# Swapping interface residues in a nanobody against a TUDOR domain protein

The starting design was a nanobody modelled against the hypervirulence associated TUDOR domain-containing protein from Actinomycetes.

Target sequence: MPRDARGPRRRVSVDAMRKGQKVHWNTSQGRTTGTTVERRTADFTFDGQQFRASDDEPYWIVESEKTGAQAAHKESSLTEA

Starting nanobody: QVQLQESGGGLVQAGGSLRLSCAASGRSFSDYSMGWFRKAPGKEREFVAAITRLTGNTYYADSVKGRFAFSRDNAKNTVYLQMNSLKPEDTAVYYCVASSRISGSVREESNYDYWGQGTQVTVSS

This is the structural model for those sequences.
Amino acid sequence: MPRDARGPRRRVSVDAMRKGQKVHWNTSQGRTTGTTVERRTADFTFDGQQFRASDDEPYWIVESEKTGAQAAHKESSLTEA
Amino acid sequence: QVQLQESGGGLVQAGGSLRLSCAASGRSFSDYSMGWFRKAPGKEREFVAAITRLTGNTYYADSVKGRFAFSRDNAKNTVYLQMNSLKPEDTAVYYCVASSRISGSVREESNYDYWGQGTQVTVSS
């Protein structure tokens, strides 16, 4: 159904998260802003650490706009900026 | 393993421009974040610019923002640092650097595994 009970597509833009999208995530130092780099839906290693990704729990490699640091975060932990 | 070779350094008058090149061999640039650091006499080595792997986003030291531009030529597996409005304070040996992973700041020299031999830039008054 093109219009489901969740409302307009704009209010669920997280479901359509794309490469290069501006996002926020939380760190111990506060809210960080950056962009999505690469989506992962299977187990992967990033910077020597293993992550358990799946179709139900996808991850993104993200990049901080201030420092260029790249990190892996669950898609569900990212919010559209 | 990637090997890096800088070129394009030289002597230039203040206010002038210079373009540095860094050619890579062994691996494609797309697998690496690339950067430039510089070392002036009597000073610590310092960050100049970086371009991140995959995204190609650029980052600059405050002292060079608006004057320097970092770019990439995939066909030649070469990156360039265009340096405009040069100042005597820009005099240094410039090093091309690369890393296959950056989980910390691109400004931190310890995050780069591969270093070129350096090219001298001298800016005269």

With residues numbered sequentially along each chain, the nanobody sat on two loops. In CDR2, Thr52, Thr55, Asn57 and Tyr59 all hydrogen-bonded to the target's Glu63. In CDR3, Arg101 and Ser103 met the target's Asp47, while Ile102 and Val106 paired backbone to backbone with the target's Gln70 and Thr67, respectively.

All structures and outcomes here were predicted rather than measured, so real binding may differ. Each round applied swaps to the template, meaning the best design so far.

## 1. L54H and S103K

Consider L54H with S103K: relative to the template, predicted affinity was lowered. Leu54 had rested on the target's Val37, whereas histidine only grazed the target's Gln70. Lys103 lay against the target's Asp47 but lost serine's hydrogen bond and made no salt bridge in return. Either loss could have mattered.

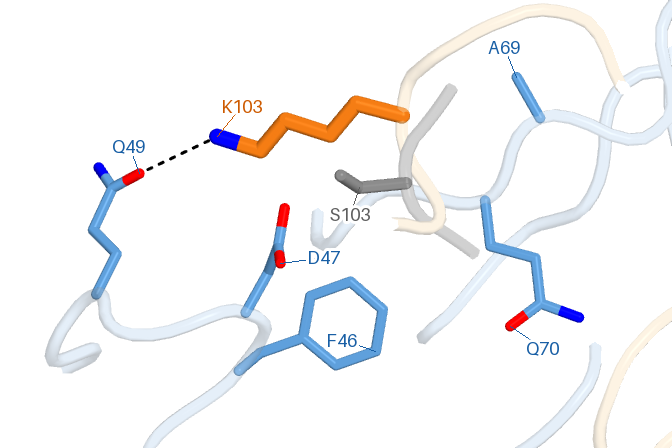
S103K near the target's Phe46, Asp47 and Gln70, with the old side chain gray, the new one orange and target residues blue. Dashes in these pictures mark polar contacts in a single prediction; a bond that most other predictions lack is treated as absent in the text.

## 2. R101N and R107Y

For R101N with R107Y, the predicted outcome was a gain of affinity. Asn101 gave up arginine's salt bridge to the target's Asp47 and had no steady contact. Arg107 had only brushed the target's like-charged Lys66, but tyrosine settled against the target's Thr67. The binder's Ile102 also picked up the target's Phe46. The added packing may have outweighed the lost bridge, and both swaps entered the template.

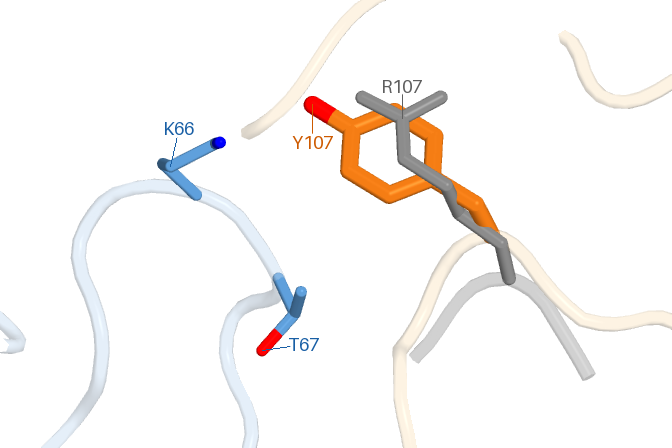
R107Y beside the target's Lys66 and Thr67.

## 3. Y107G

The Y107G variant's predicted affinity probably sank below the template's. Glycine had no side chain to lay on the target's Thr67. Elsewhere, the binder's Arg53 lost a hydrogen bond to the target's Gln70 and Ile102 left the target's Phe46, although Tyr59 and Asn101 gained contacts. This single swap suggested that the tyrosine was useful, through packing or by steadying the loop.

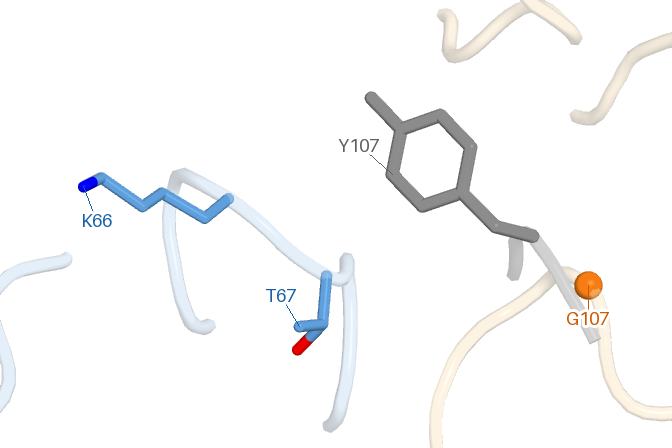
Y107G beside the target's Lys66 and Thr67.

## 4. Y59R and V106S

With Y59R and V106S, predicted affinity was sharply lowered. Tyr59 had hydrogen-bonded to the target's Glu63 and Ser64 backbone, and both it and Val106 had covered the target's Gly68. An exposed glycine offers a flat patch that may suit nonpolar surfaces better than arginine or serine. The variant could not be placed confidently, however, so its contacts were unknown.

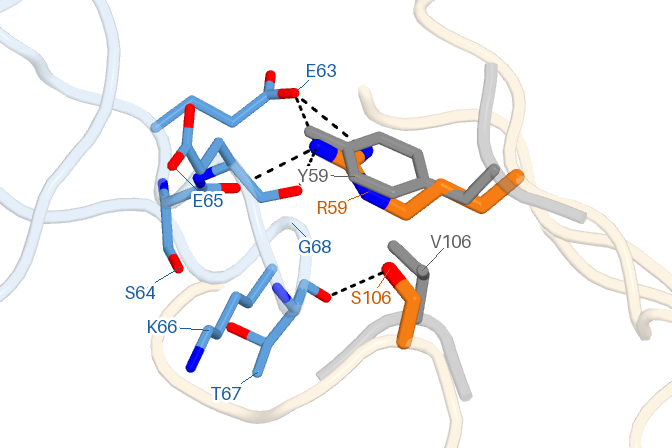
Y59R and V106S by the target's Glu63 to Gly68 stretch.

## 5. R53L and S105H

R53L with S105H brought a large predicted loss of affinity. Arg53 had hydrogen-bonded to the target's Gln70 through both backbone and side chain, while leucine made no lasting contact. His105 leaned on the target's Thr67 as serine had. Losing the polar arginine looked the likelier cause, though the swaps were not separated.

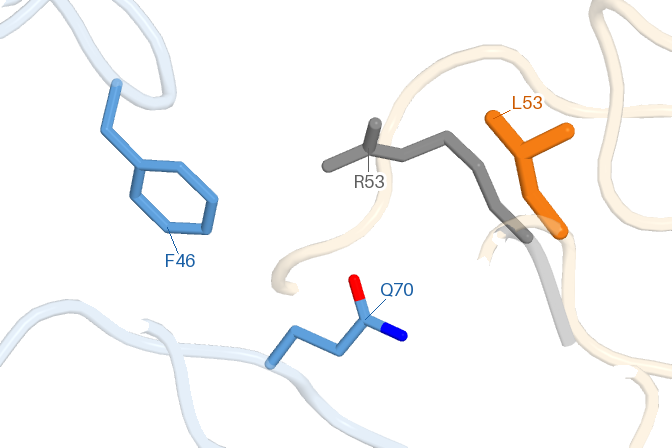
R53L near the target's Phe46 and Gln70.

## 6. S103E and V106I

The variant with S103E and V106I probably fell far below the template in predicted affinity. No reliable pose emerged. Ser103 had hydrogen-bonded to the target's Asp47, which a glutamate might repel. Isoleucine also added bulk where Val106 had fitted against the target's Thr67 and Gly68.

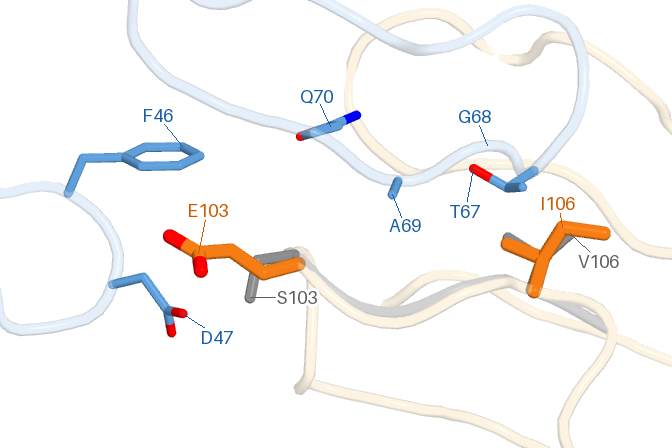
S103E and V106I near the target's Asp47, Thr67 and Gly68.

## 7. G104Y and Y107L

Take G104Y with Y107L: modelled affinity went down. Gly104 had skimmed the target's Thr67, Gly68 and Ala69, and the much larger tyrosine merely grazed Ala69. Leu107 still packed on the target's Thr67, but the binder's Arg53 lost a hydrogen bond to the target's Gln70. The loop may have needed glycine's flexibility, or leucine may have been a poor substitute for a ring.

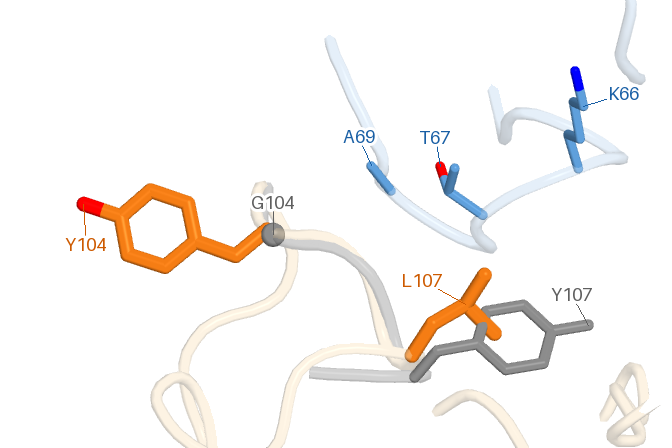
Y107L and G104Y near the target's Lys66, Thr67 and Ala69.

## 8. S103L

For S103L, the prediction was a loss of affinity. Leucine packed on the target's Phe46 and Asp47 but could not replace serine's hydrogen bond to that aspartate. Together with the lysine and glutamate variants, this suggested that position 103 preferred a small polar side chain.

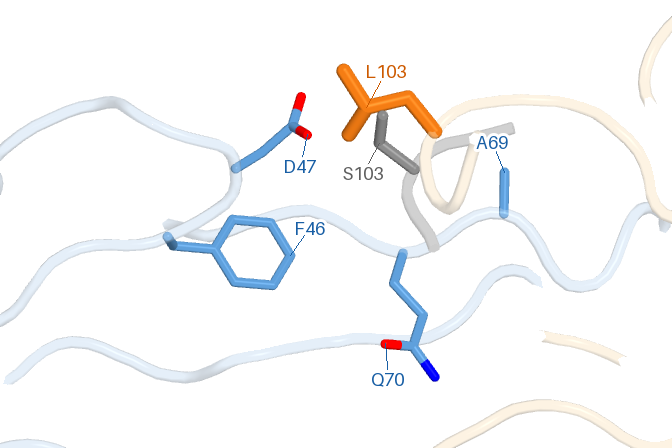
S103L beside the target's Phe46 and Asp47.

## 9. Y59Q and Y107K

Predicted affinity for Y59Q with Y107K probably dropped below the template's. Gln59 found the backbone of the target's Glu65, but gave up tyrosine's hydrogen bonds and its cover over the target's Gly68. Lys107 left the target's Thr67 and only brushed its Lys66. Flexible polar chains apparently stood in poorly for rings along this loop.

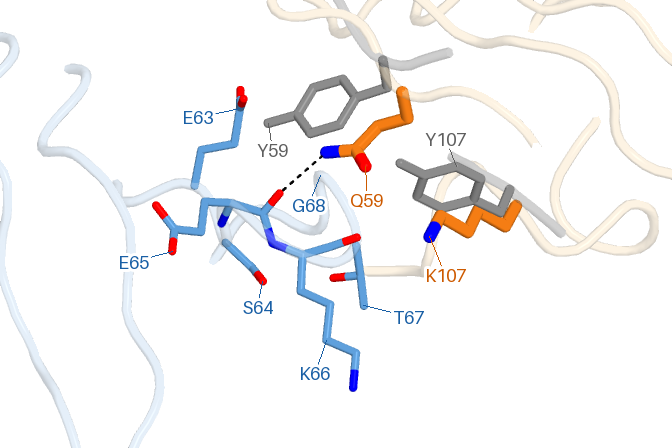
Y59Q and Y107K along the target's Glu63 to Gly68 stretch.

## 10. Y59P and S105A

Combining Y59P and S105A lowered predicted affinity greatly. The variant had no trustworthy pose. Proline removed the ring over the target's Gly68 and may have distorted the binder's backbone. Trimming Ser105, which had touched the target's Thr67, was chemically milder, but its share was unknown.

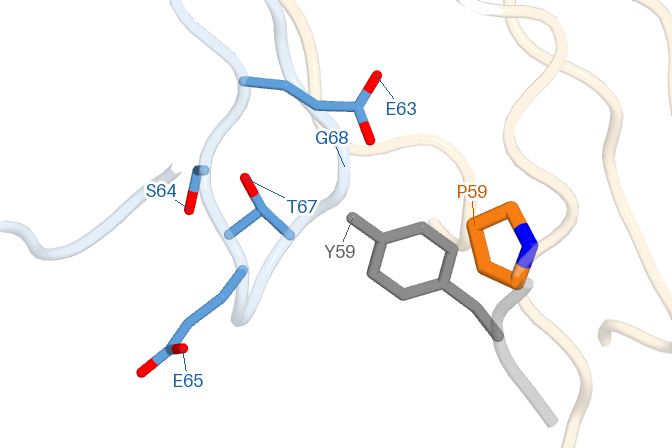
Y59P near the target's Glu63, Ser64 and Gly68.

## 11. N57Q and V106S

For N57Q with V106S, the computed outcome was a steep loss of affinity. Again the binding pose was uncertain. Glutamine's extra carbon may have misplaced the amide that had bonded to the target's Glu63, while serine offered less nonpolar surface to the target's Gly68 than Val106 had.

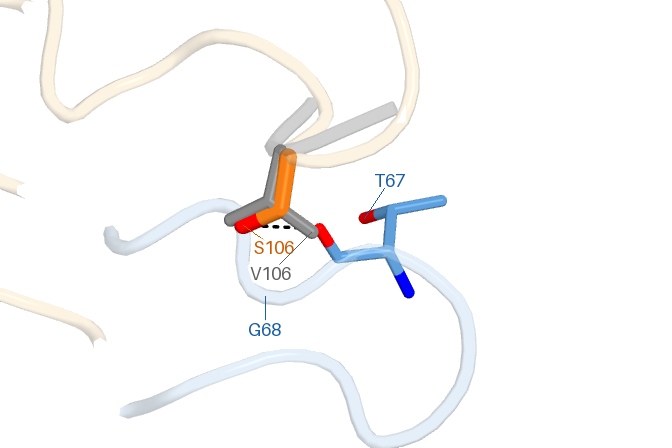
V106S beside the target's Thr67 and Gly68.

## 12. T52Y and T55S

The T52Y and T55S variant's predicted affinity probably sank well below the template's. Both threonines had hydrogen-bonded to the target's Glu63, with Thr52 also touching the target's Gly68 and Thr55 its Val37. Without a dependable pose, I could only infer that tyrosine crowded the site or that serine lacked a useful methyl group.

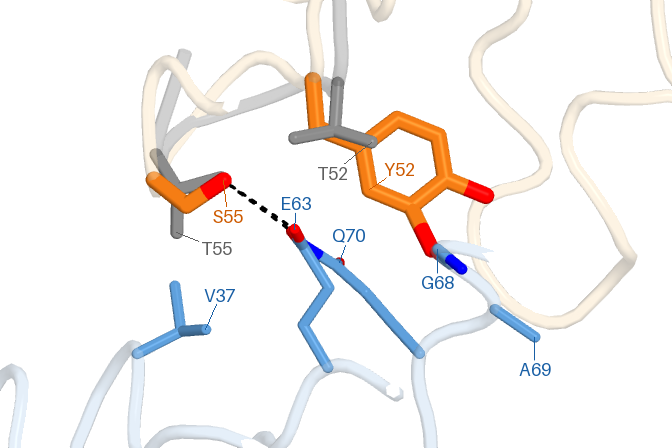
T52Y and T55S near the target's Val37, Glu63 and Gly68.

## 13. Y59F and I102S

Consider Y59F with I102S: relative to the template, predicted affinity was raised. Phe59 shed tyrosine's hydrogen bonds but stayed over the target's Gly68. Ser102 gave up isoleucine's packing on the target's Phe46, kept the backbone pairing with the target's Gln70, and added hydrogen bonds to both Gln70 and the target's Asp47.

The binder's Arg53 traded its side-chain bond to Gln70 for a salt bridge with Asp47, and Ser103 now bonded to Asp47 through its backbone instead. A small hydroxyl plausibly suited this polar junction. Both swaps were carried forward.

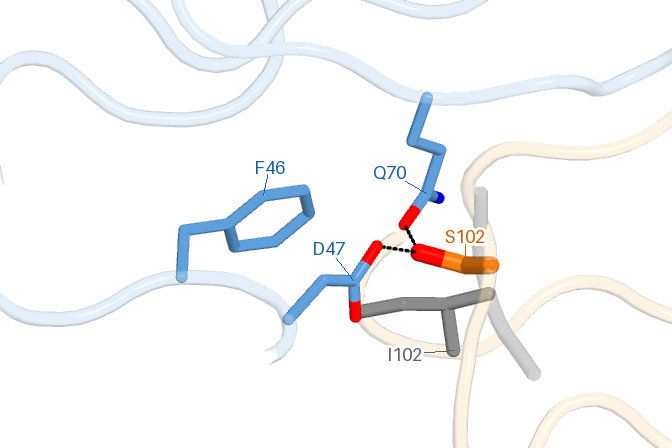
I102S among the target's Phe46, Asp47 and Gln70.

## 14. F59Y and N101D

F59Y with N101D gave a predicted loss of affinity. Tyr59 regained its hydrogen bond to the target's Glu63. Asn101 had by now been resting on the target's Asp47, so aspartate put two negative charges close together. Repulsion was a plausible cause, though the binder's Val106 also lost its packing on the target's Thr67.

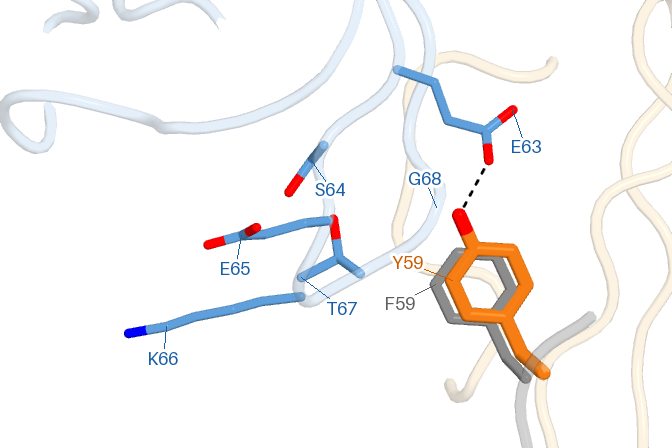
F59Y by the target's Glu63 to Gly68 stretch.

## 15. S102N and V106S

With S102N and V106S, predicted affinity probably fell short of the template's. Asn102 still bonded to the target's Asp47 and reached its Phe46, but lost the side-chain bond to the target's Gln70. The binder's Arg53 switched from the Asp47 salt bridge back to Gln70. Ser106 added a hydrogen bond to the target's Thr67 backbone but lost valine's packing. Neither exchange could be blamed alone.

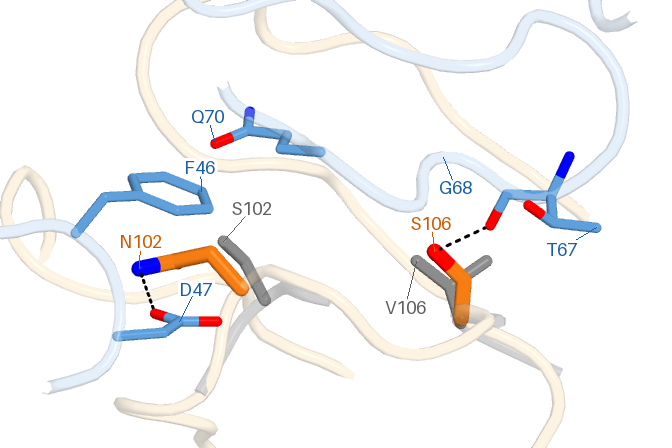
S102N and V106S near the target's Asp47, Thr67, Gly68 and Gln70.

## 16. T52K and T55H

Take T52K with T55H: modelled affinity was much lower. Both hydrogen bonds from these positions to the target's Glu63 disappeared. Despite its complementary charge, Lys52 reached instead to the target's Gly68 backbone and Gln70, while His55 kept only the contact with the target's Val37. The binder's Arg53 and Ser102 lost hydrogen bonds too. Short hydroxyl side chains seemed better placed for this glutamate.

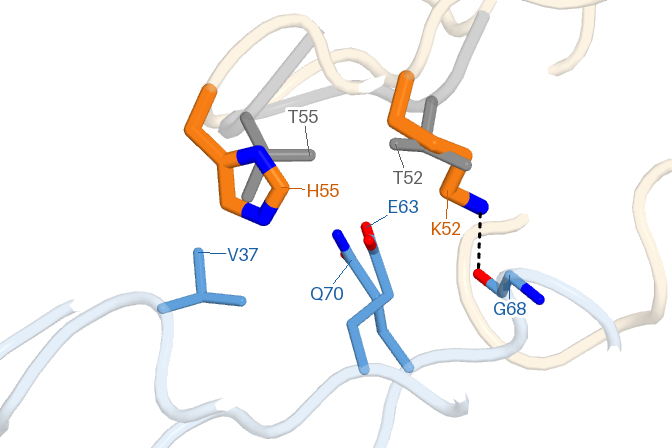
T55H and T52K near the target's Val37, Glu63, Gly68 and Gln70.

## 17. S99V

For S99V, the predicted outcome was a gain of affinity. Neither residue had a steady contact with the target, although the binder's Leu54 newly packed on the target's Phe46. Direct contacts did not explain the result; valine may have stiffened the base of CDR3. It joined the template.

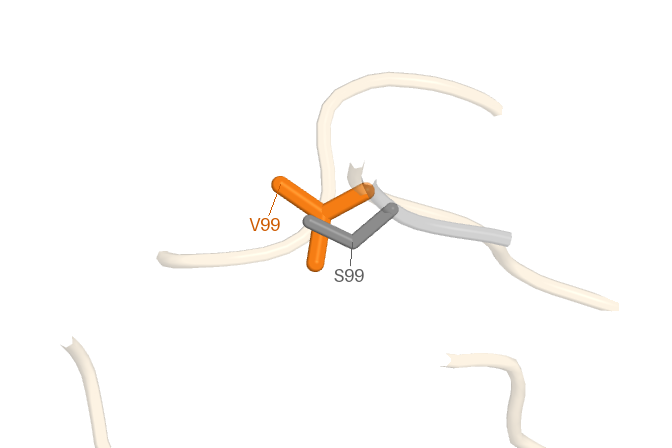
S99V, with no target residue close enough to be drawn.

## 18. S102Y

The S102Y variant's predicted affinity probably sank far below the template's. Tyrosine kept the backbone bonds and packed on the target's Phe46 and Asp47, but lost serine's side-chain bonds to Asp47 and the target's Gln70. The binder's Arg53 lost its salt bridge, and both it and Leu54 came off Phe46. The ring apparently disrupted more than it added.

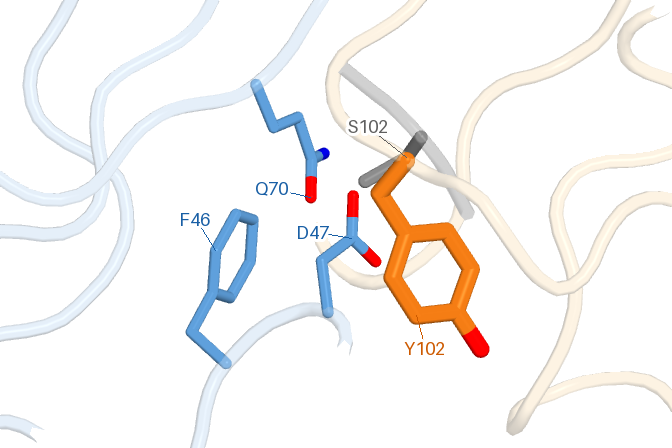
S102Y among the target's Phe46, Asp47 and Gln70.

## What this target wanted from a binder

The best design came from round 17 and carried Y59F, S99V, R101N, I102S and R107Y. It had a confidently modelled interface and far better predicted affinity than the start.

Final nanobody: QVQLQESGGGLVQAGGSLRLSCAASGRSFSDYSMGWFRKAPGKEREFVAAITRLTGNTFYADSVKGRFAFSRDNAKNTVYLQMNSLKPEDTAVYYCVAVSNSSGSVYEESNYDYWGQGTQVTVSS

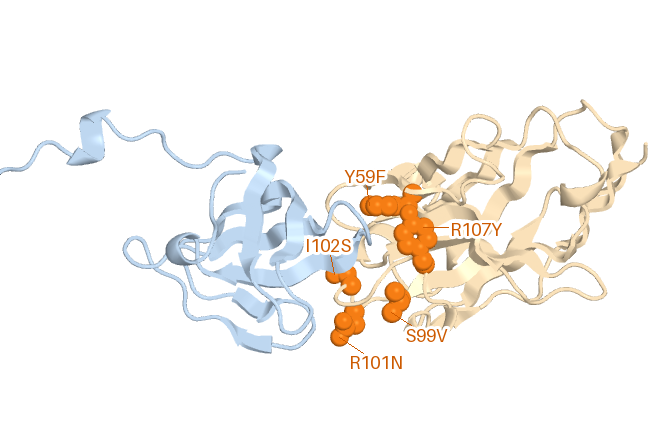
The final complex, with the target pale blue, the binder pale orange and side chains that differ from the start as orange spheres.

Around the target's Glu63, the predictions favored short hydrogen-bond donors: the binder's Thr52, Thr55 and Asn57. At the target's Phe46, Asp47 and Gln70, they favored small serines at binder positions 102 and 103, with Arg53 supplying the salt bridge and Leu54 some packing. Over the target's Thr67 and Gly68, they favored rings at binder positions 59 and 107, with valine at 106. Away from the interface, valine was preferred to serine at 99.

The predictions argued against bulk at binder positions 52, 102 and 103, acidic side chains near the target's Asp47, and flexible polar replacements for the two rings. Many of these preferences came from paired swaps, so the clearest evidence concerned binder positions 99, 102, 103 and 107, which were each changed alone.